The surface this binder covers is a broad, helical face of a homeodomain phBC6A51-type domain-containing protein from Pseudomonadota. Leucines, isoleucines and methionines give it nonpolar patches, interspersed with glutamates, lysines and arginines. The binder, a 92-residue miniprotein, meets it mainly through helices 1 and 2, with a small contribution from helix 4.

Target sequence: MSDAIHRQGSVHSSDDRRIAAIQFVLLGSMRRTAEATGIPVRTLYDWQKTDWWETLVAQVRTEMEGEIDATLSKMIQLALAATMDRLENGDYVVTAKGEIVRKPVSARDVMAILAMAIDKRQVLRDAMATVPQQRLGNLADRLRELGEHKRNATSPV

Starting binder: MSKKNLKKFSKQEAKVLAEFFFEGMGAIVDEAMKDPMLRAVYLMLFKRFVDAMKDRNGFNDDVKSIIRDFFKKHPGFEKEVKLLMGDDILDQ

All structures and binding effects described here are predictions, not measurements. Each mutant carries substitutions in the binder and is compared with the parent sequence, the best design up to that point.

What does Glu19Gln/Glu23Met/Ala40Val do to the starting binder? Glu19 forms a salt bridge with target Arg86, while Glu23 rests on target Ala82 and Ala40 on Leu26. The mutant ranks far worse. It cannot be placed reliably on the target, so lost charge pairing and crowding at position 40 are only possible explanations.

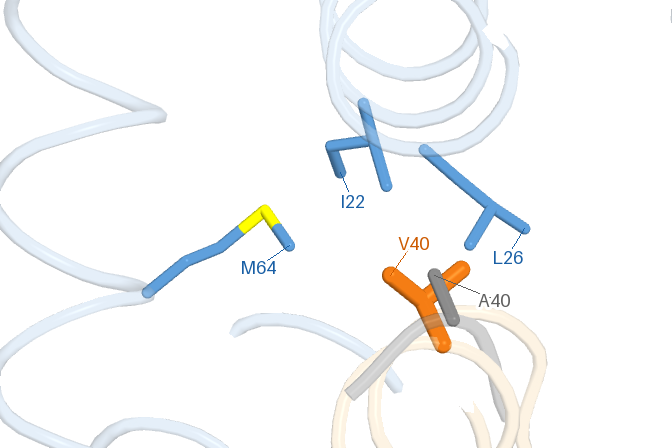
Ala40Val beside target Ile22, Leu26 and Met64, with the old side chain gray, the new one orange and target residues blue. Dashes in these pictures mark polar contacts in a single prediction; the discussion ignores those that don't recur across predictions.

How does Leu17Phe/Leu45Val/Leu83Phe fare? Leu17 touches target Met116, Leu45 meets Thr71 and Leu72, and Leu83 makes a backbone hydrogen bond to Arg32. The modelled interaction gets stronger, and this becomes the parent sequence. Those contacts persist, Val45 adds target Ile68, Phe83 adds Leu27, Glu35 and Ala36, and binder Glu23 pairs with Arg86. The wider coverage may help, though no single substitution can be credited.

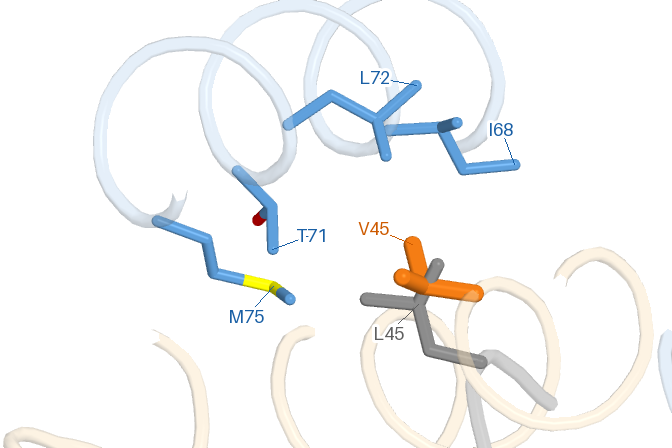
Leu45Val among target Ile68, Thr71, Leu72 and Met75.

What happens with Lys7Thr/Glu13Asp? Both original residues sit near like charges, Lys7 by target Lys120 and Glu13 by Asp119. The ranking hardly moves, and the parent sequence stays. Neither new residue keeps a steady contact, suggesting that any repulsion here costs little.

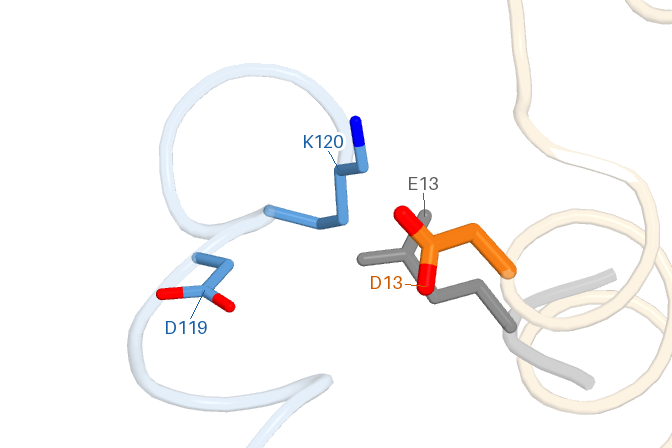
Glu13Asp near target Asp119 and Lys120.

And Met25Val/Val41Asn/Phe83Lys? Met25 touches target Met75, Val41 sits among Met64, Glu67, Ile68 and Thr71, and Phe83 covers Leu27, Glu35 and Ala36. This mutant ranks far worse, with no dependable bound arrangement. Burying a polar amide at position 41 is one plausible cost.

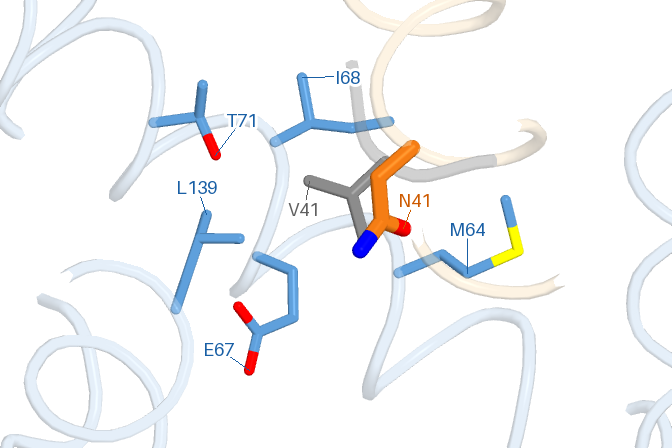
Val41Asn with target Met64, Glu67, Ile68 and Thr71.

Where does Val16Glu/Leu38Gln/Val45Leu rank? Val16 lies against target Ile113 and Met116, Leu38 grazes Glu67, and Val45 meets Ile68, Thr71 and Leu72. It ranks better and becomes the parent sequence. Gln38 hydrogen-bonds to target Glu67 and Leu45 extends to Met128, either of which could help, while Glu16 only brushes Met116 and Lys120. Binder Phe17 leaves target Met116, but Phe20 gains Lys120 and Phe21 gains Leu124.

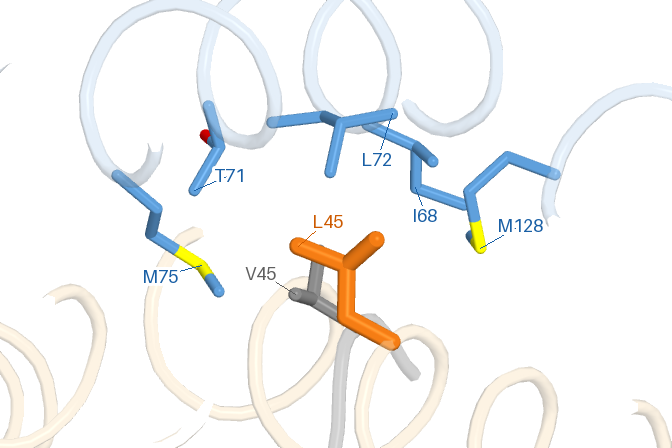
Val45Leu with target Ile68, Thr71, Leu72 and Met128.

What comes of Phe20Asn/Arg48His/Phe83Ile? Phe20 lies among target Ala79, Leu80, Lys120 and Leu124, Arg48 pairs with Glu65, and Phe83 covers the Leu27 patch. The modelled interaction gets much weaker. Asn20 retains only target Lys120, His48 touches Val131 without the salt bridge, and Ile83 keeps just the backbone bond. Stripping nonpolar bulk from position 20 probably contributes, although the losses come together.

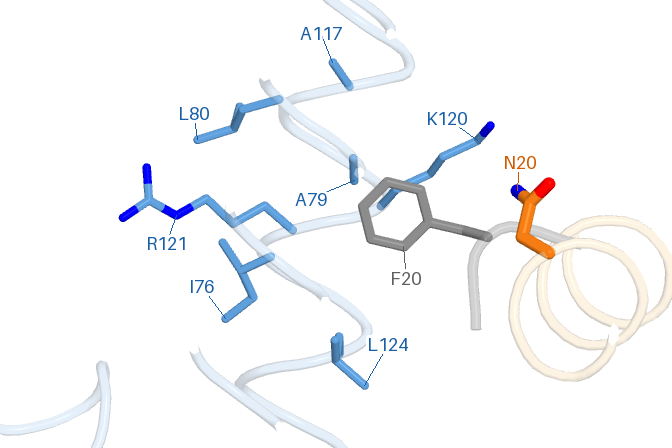
Phe20Asn with target Ala79, Leu80, Lys120 and Leu124.

How does the target receive Ile28Phe/Val41Leu? Ile28 touches target Lys74 and Leu78, and Val41 touches Glu67, Ile68 and Thr71. The pair ranks worse. Phe28 adds target Met75, Leu41 trades Thr71 for Met64, and binder Gln38 loses its hydrogen bond. The larger side chains may shift how helix 2 sits.

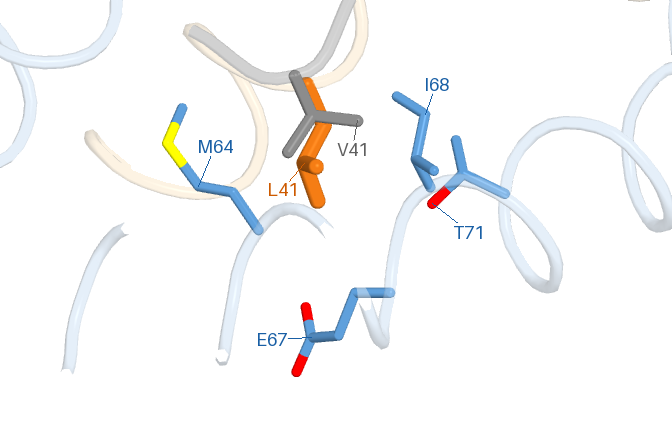
Val41Leu beside target Met64, Glu67, Ile68 and Thr71.

What about Ile28Gln/Met37Ile? Ile28 rests on target Lys74 and Leu78, while Met37 reaches Ile22, Glu63 and Met64. Here the modelled interaction weakens. Gln28 merely skims target Leu78, and Ile37 meets Ile22 and Glu67. Lost nonpolar packing at 28, or the shorter, branched chain at 37, could be responsible.

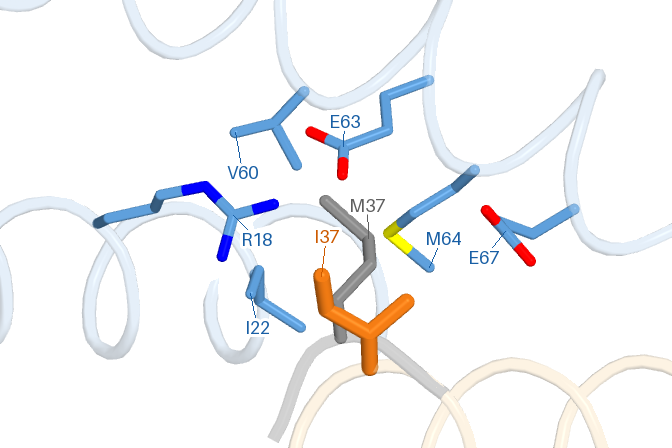
Met37Ile with target Ile22, Glu63, Met64 and Glu67.

What is the effect of Phe17Ile/Arg48Tyr? Phe17 contacts target Val123 and Leu124, and Arg48 pairs with Glu65 while lying along Ile68 and Met128. The mutant ranks about level with the parent sequence. Ile17 keeps target Val123, Tyr48 meets Ile68 and Val131, and binder Ala52 gains Ala127. New packing may offset the missing salt bridge.

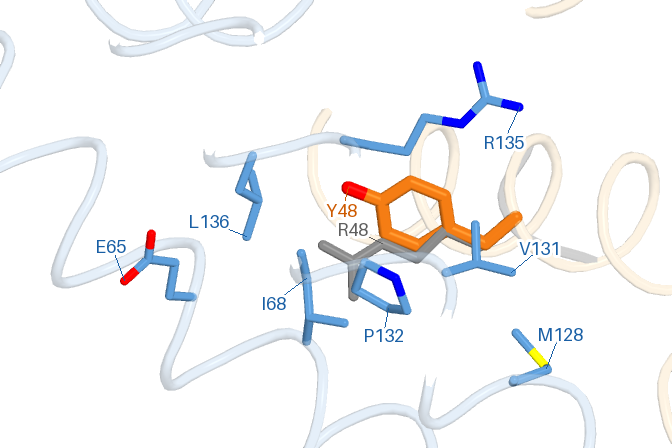
Arg48Tyr near target Glu65, Ile68, Met128 and Val131.

How does Met37Arg/Tyr42Val compare? Met37 sits against target Ile22, Glu63 and Met64, and Tyr42 against Thr71. The modelled interaction is essentially unchanged. Arg37 keeps target Ile22 and forms salt bridges with Glu63 and Glu67, while Val42 scarcely reaches Thr71. The nearby positive charge of target Arg18 and the loss of binder Gln38's hydrogen bond may cancel the gains.

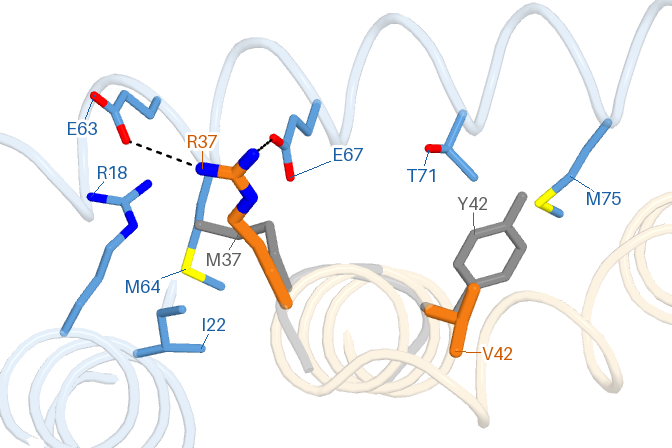
Met37Arg/Tyr42Val with target Arg18, Glu63, Glu67 and Thr71.

What follows from Phe20Trp/Pro36Lys/Arg39Asn? Phe20 touches target Ala79, Leu80, Lys120 and Leu124, Pro36 touches Ile19, and Arg39 grazes Gln23. The mutant ranks worse. Trp20 exchanges target Ala79 and Leu80 for Met75 and Ala117, Lys36 keeps Ile19, and Asn39 has no steady partner. Binder Val41 also loses Thr71, so the larger ring may disturb the fit, though it is not tested alone.

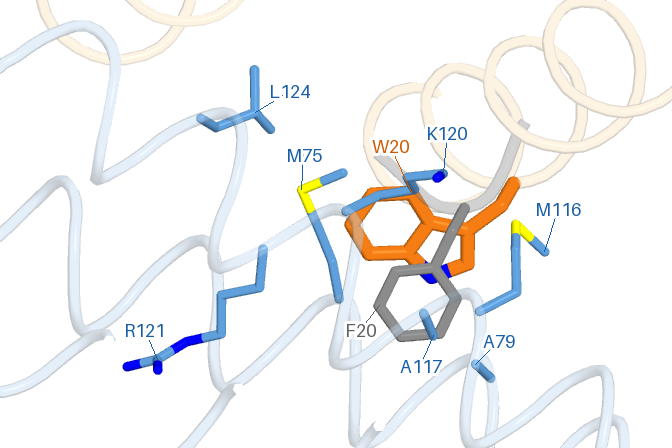
Phe20Trp among target Met75, Ala79, Ala117, Lys120 and Leu124.

And Phe17Ile/Met25Gln/Ala40His? Phe17 meets target Val123 and Leu124, Met25 meets Met75, and Ala40 lightly touches Ile22, Leu26 and Met64. It ranks far worse, and no reliable complex emerges. Histidine may be too large for position 40, or glutamine too polar for the target's methionine.

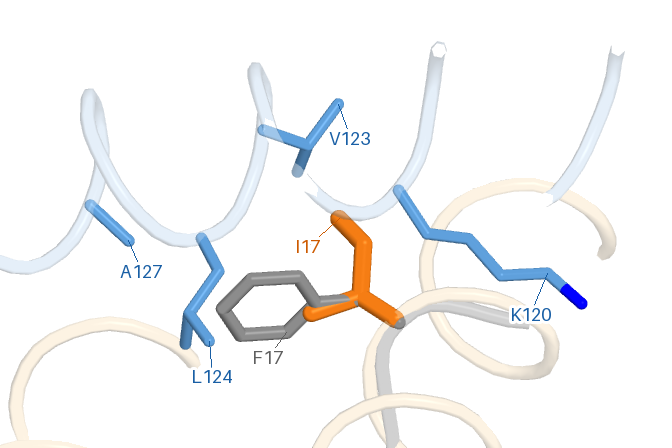
Phe17Ile laid onto the parent's pose, near target Val123 and Leu124.

What does Glu16Tyr/Ile28Tyr do? Glu16 brushes target Met116 and Lys120, and Ile28 contacts Lys74 and Leu78. The ranking stays about the same. Tyr16 hydrogen-bonds to target Asp109 and covers Ala112, Ile113 and Met116, while Tyr28 keeps only Lys74. Binder Phe17, Phe20 and Phe21 each lose a contact, so helix 1 seems to trade one grip for another.

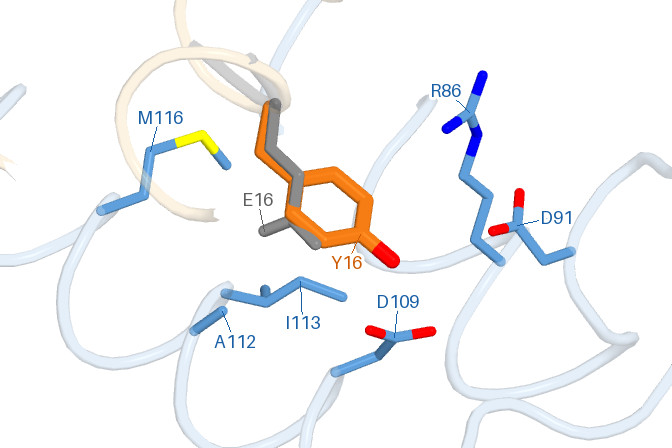
Glu16Tyr near target Asp109, Ala112, Ile113 and Met116, with the old binder laid onto the new pose.

Where does Phe9Glu/Met44Ile/Phe83Leu land? Phe9, in a loop, touches target Val123, Met44 spans Leu26 and Ile68, and Phe83 covers the Leu27 patch. There is no clear change in rank. Glu9 loses contact, Leu83 keeps only its backbone bond, and Ile44 adds target Met64. Either the two rings contribute little or Ile44 compensates.

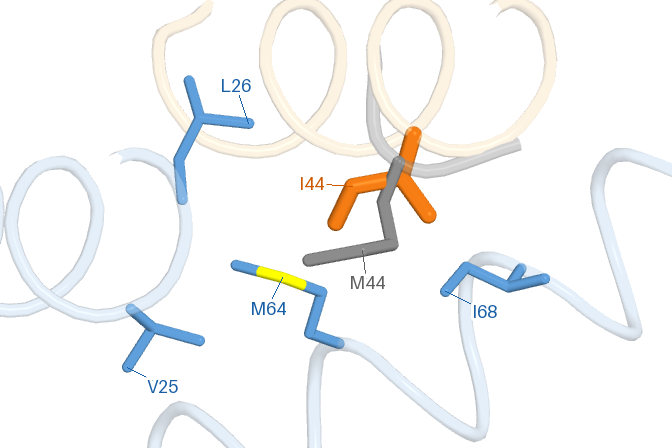
Met44Ile beside target Leu26, Met64 and Ile68.

How does Met37Val/Val41Tyr fare? On helix 2, Met37 contacts target Ile22, Glu63 and Met64, and Val41 contacts Glu67, Ile68 and Thr71. The modelled interaction is far weaker, leaving no trustworthy placement to inspect. Tyrosine may not fit in valine's space, and shortening residue 37 could add to the cost.

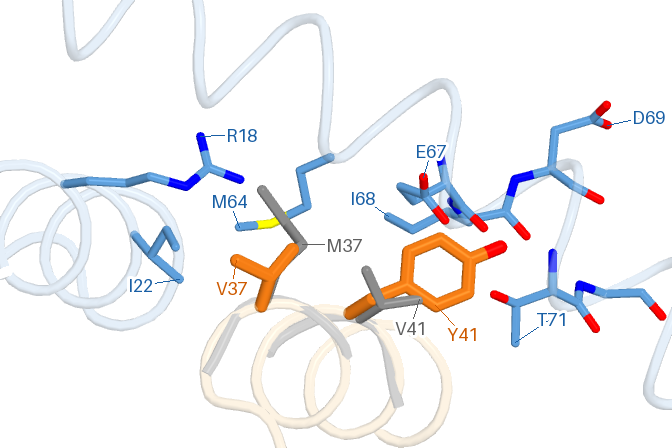
Met37Val/Val41Tyr laid onto the parent's pose, near target Ile22, Met64, Ile68 and Thr71.

What happens with Phe20Leu/Leu45Ile? Phe20 contacts target Ala79, Leu80, Lys120 and Leu124, and Leu45 contacts Ile68, Thr71, Leu72 and Met128. Mutant and parent sequence rank about equally. Leu20 meets target Ala79 and Met116, Ile45 swaps Met128 for Met75, and binder Arg56 gains Val123. Both sites appear to accept another nonpolar shape.

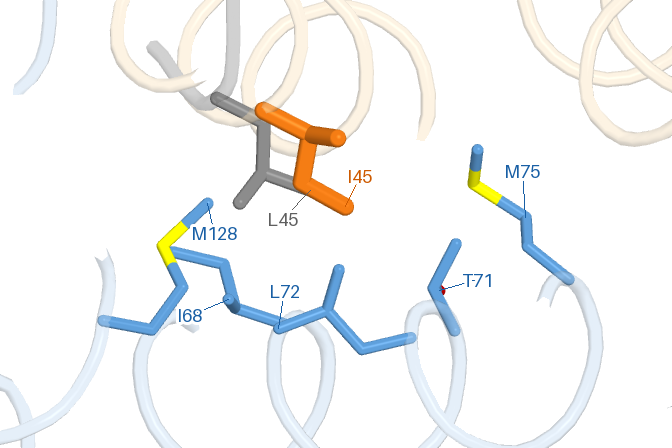
Leu45Ile with target Ile68, Leu72, Met75 and Met128.

What of Glu23Ile/Leu45Ile? Glu23 rests on target Ala79 and Ala82 and pairs with Arg86, while Leu45 has the contacts just described. Again the ranking barely shifts. Ile23 keeps only target Ala79, and binder Ile45 and Arg56 behave as in the previous mutant, suggesting that this salt bridge is dispensable.

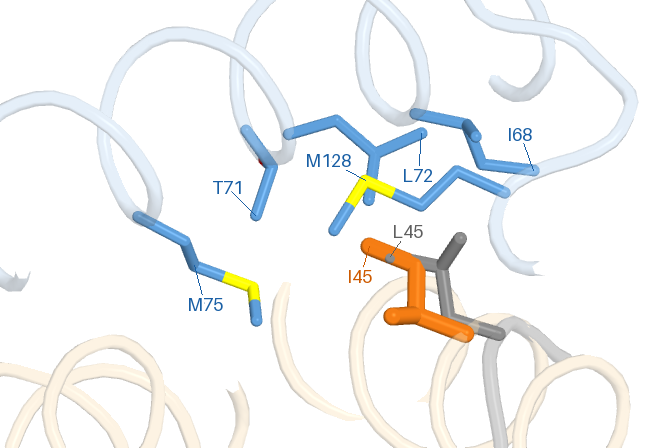
Leu45Ile beside target Thr71, Leu72, Met75 and Met128.

How does Phe17Leu/Tyr42Val compare? Phe17 lies on target Val123 and Leu124, and Tyr42 on Thr71. The modelled interaction gets stronger, and both substitutions are kept. Leu17 adds target Lys120, while Val42 only grazes Thr71. Binder Ile28 gains target Met75 and Phe49 gains Leu124, so the smaller side chains may let their neighbours settle closer.

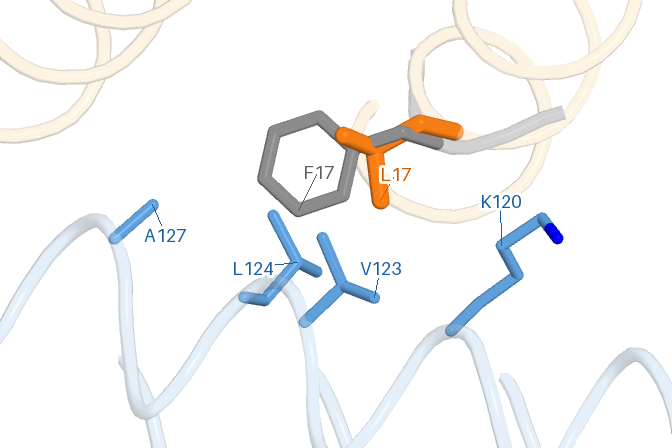
Phe17Leu with target Lys120, Val123 and Leu124.

That mutant is the best design overall. It differs from the start by Val16Glu/Leu38Gln/Tyr42Val/Leu83Phe, ranks far better, and has a confidently predicted interface in which binder Glu16 forms a salt bridge with target Lys120.

Final binder: MSKKNLKKFSKQEAKELAEFFFEGMGAIVDEAMKDPMQRAVVLMLFKRFVDAMKDRNGFNDDVKSIIRDFFKKHPGFEKEVKFLMGDDILDQ

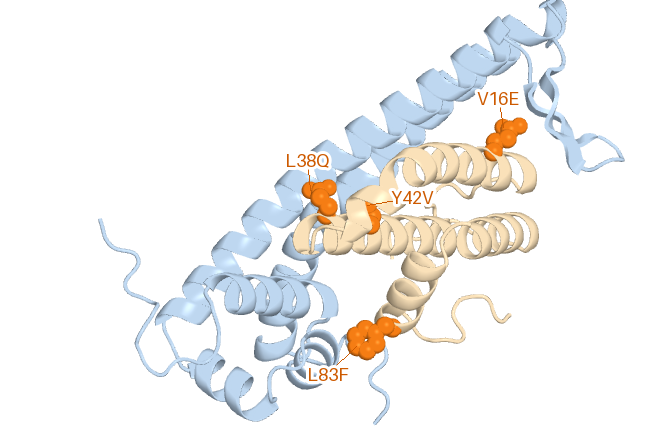
The final complex, with the target pale blue, the binder pale orange and side chains that differ from the start as orange spheres.

So what does this target want from a binder? The predictions favor two helices with closely fitted nonpolar faces. On helix 1, that means leucine at 17 against target Val123 and Leu124, phenylalanine or leucine at 20 by Ala79, and nonpolar side chains at 21, 25 and 28 around Met75. On helix 2, they favor a long side chain at 37, a hydrogen-bonding glutamine at 38, small residues such as Ala40, Val41 and Val42, and nonpolar chains at 44 and 45 against target Ile68. Helix 4 adds backbone hydrogen bonds to target Arg32, while the salt bridges from binder positions 23 and 48 appear replaceable.

The predictions argue against enlarging positions 40 and 41, placing short branched residues at 37 or tryptophan at 20, and introducing polar amides at 20, 25, 28 or 41. Because every mutant combines substitutions, each of these preferences remains an inference.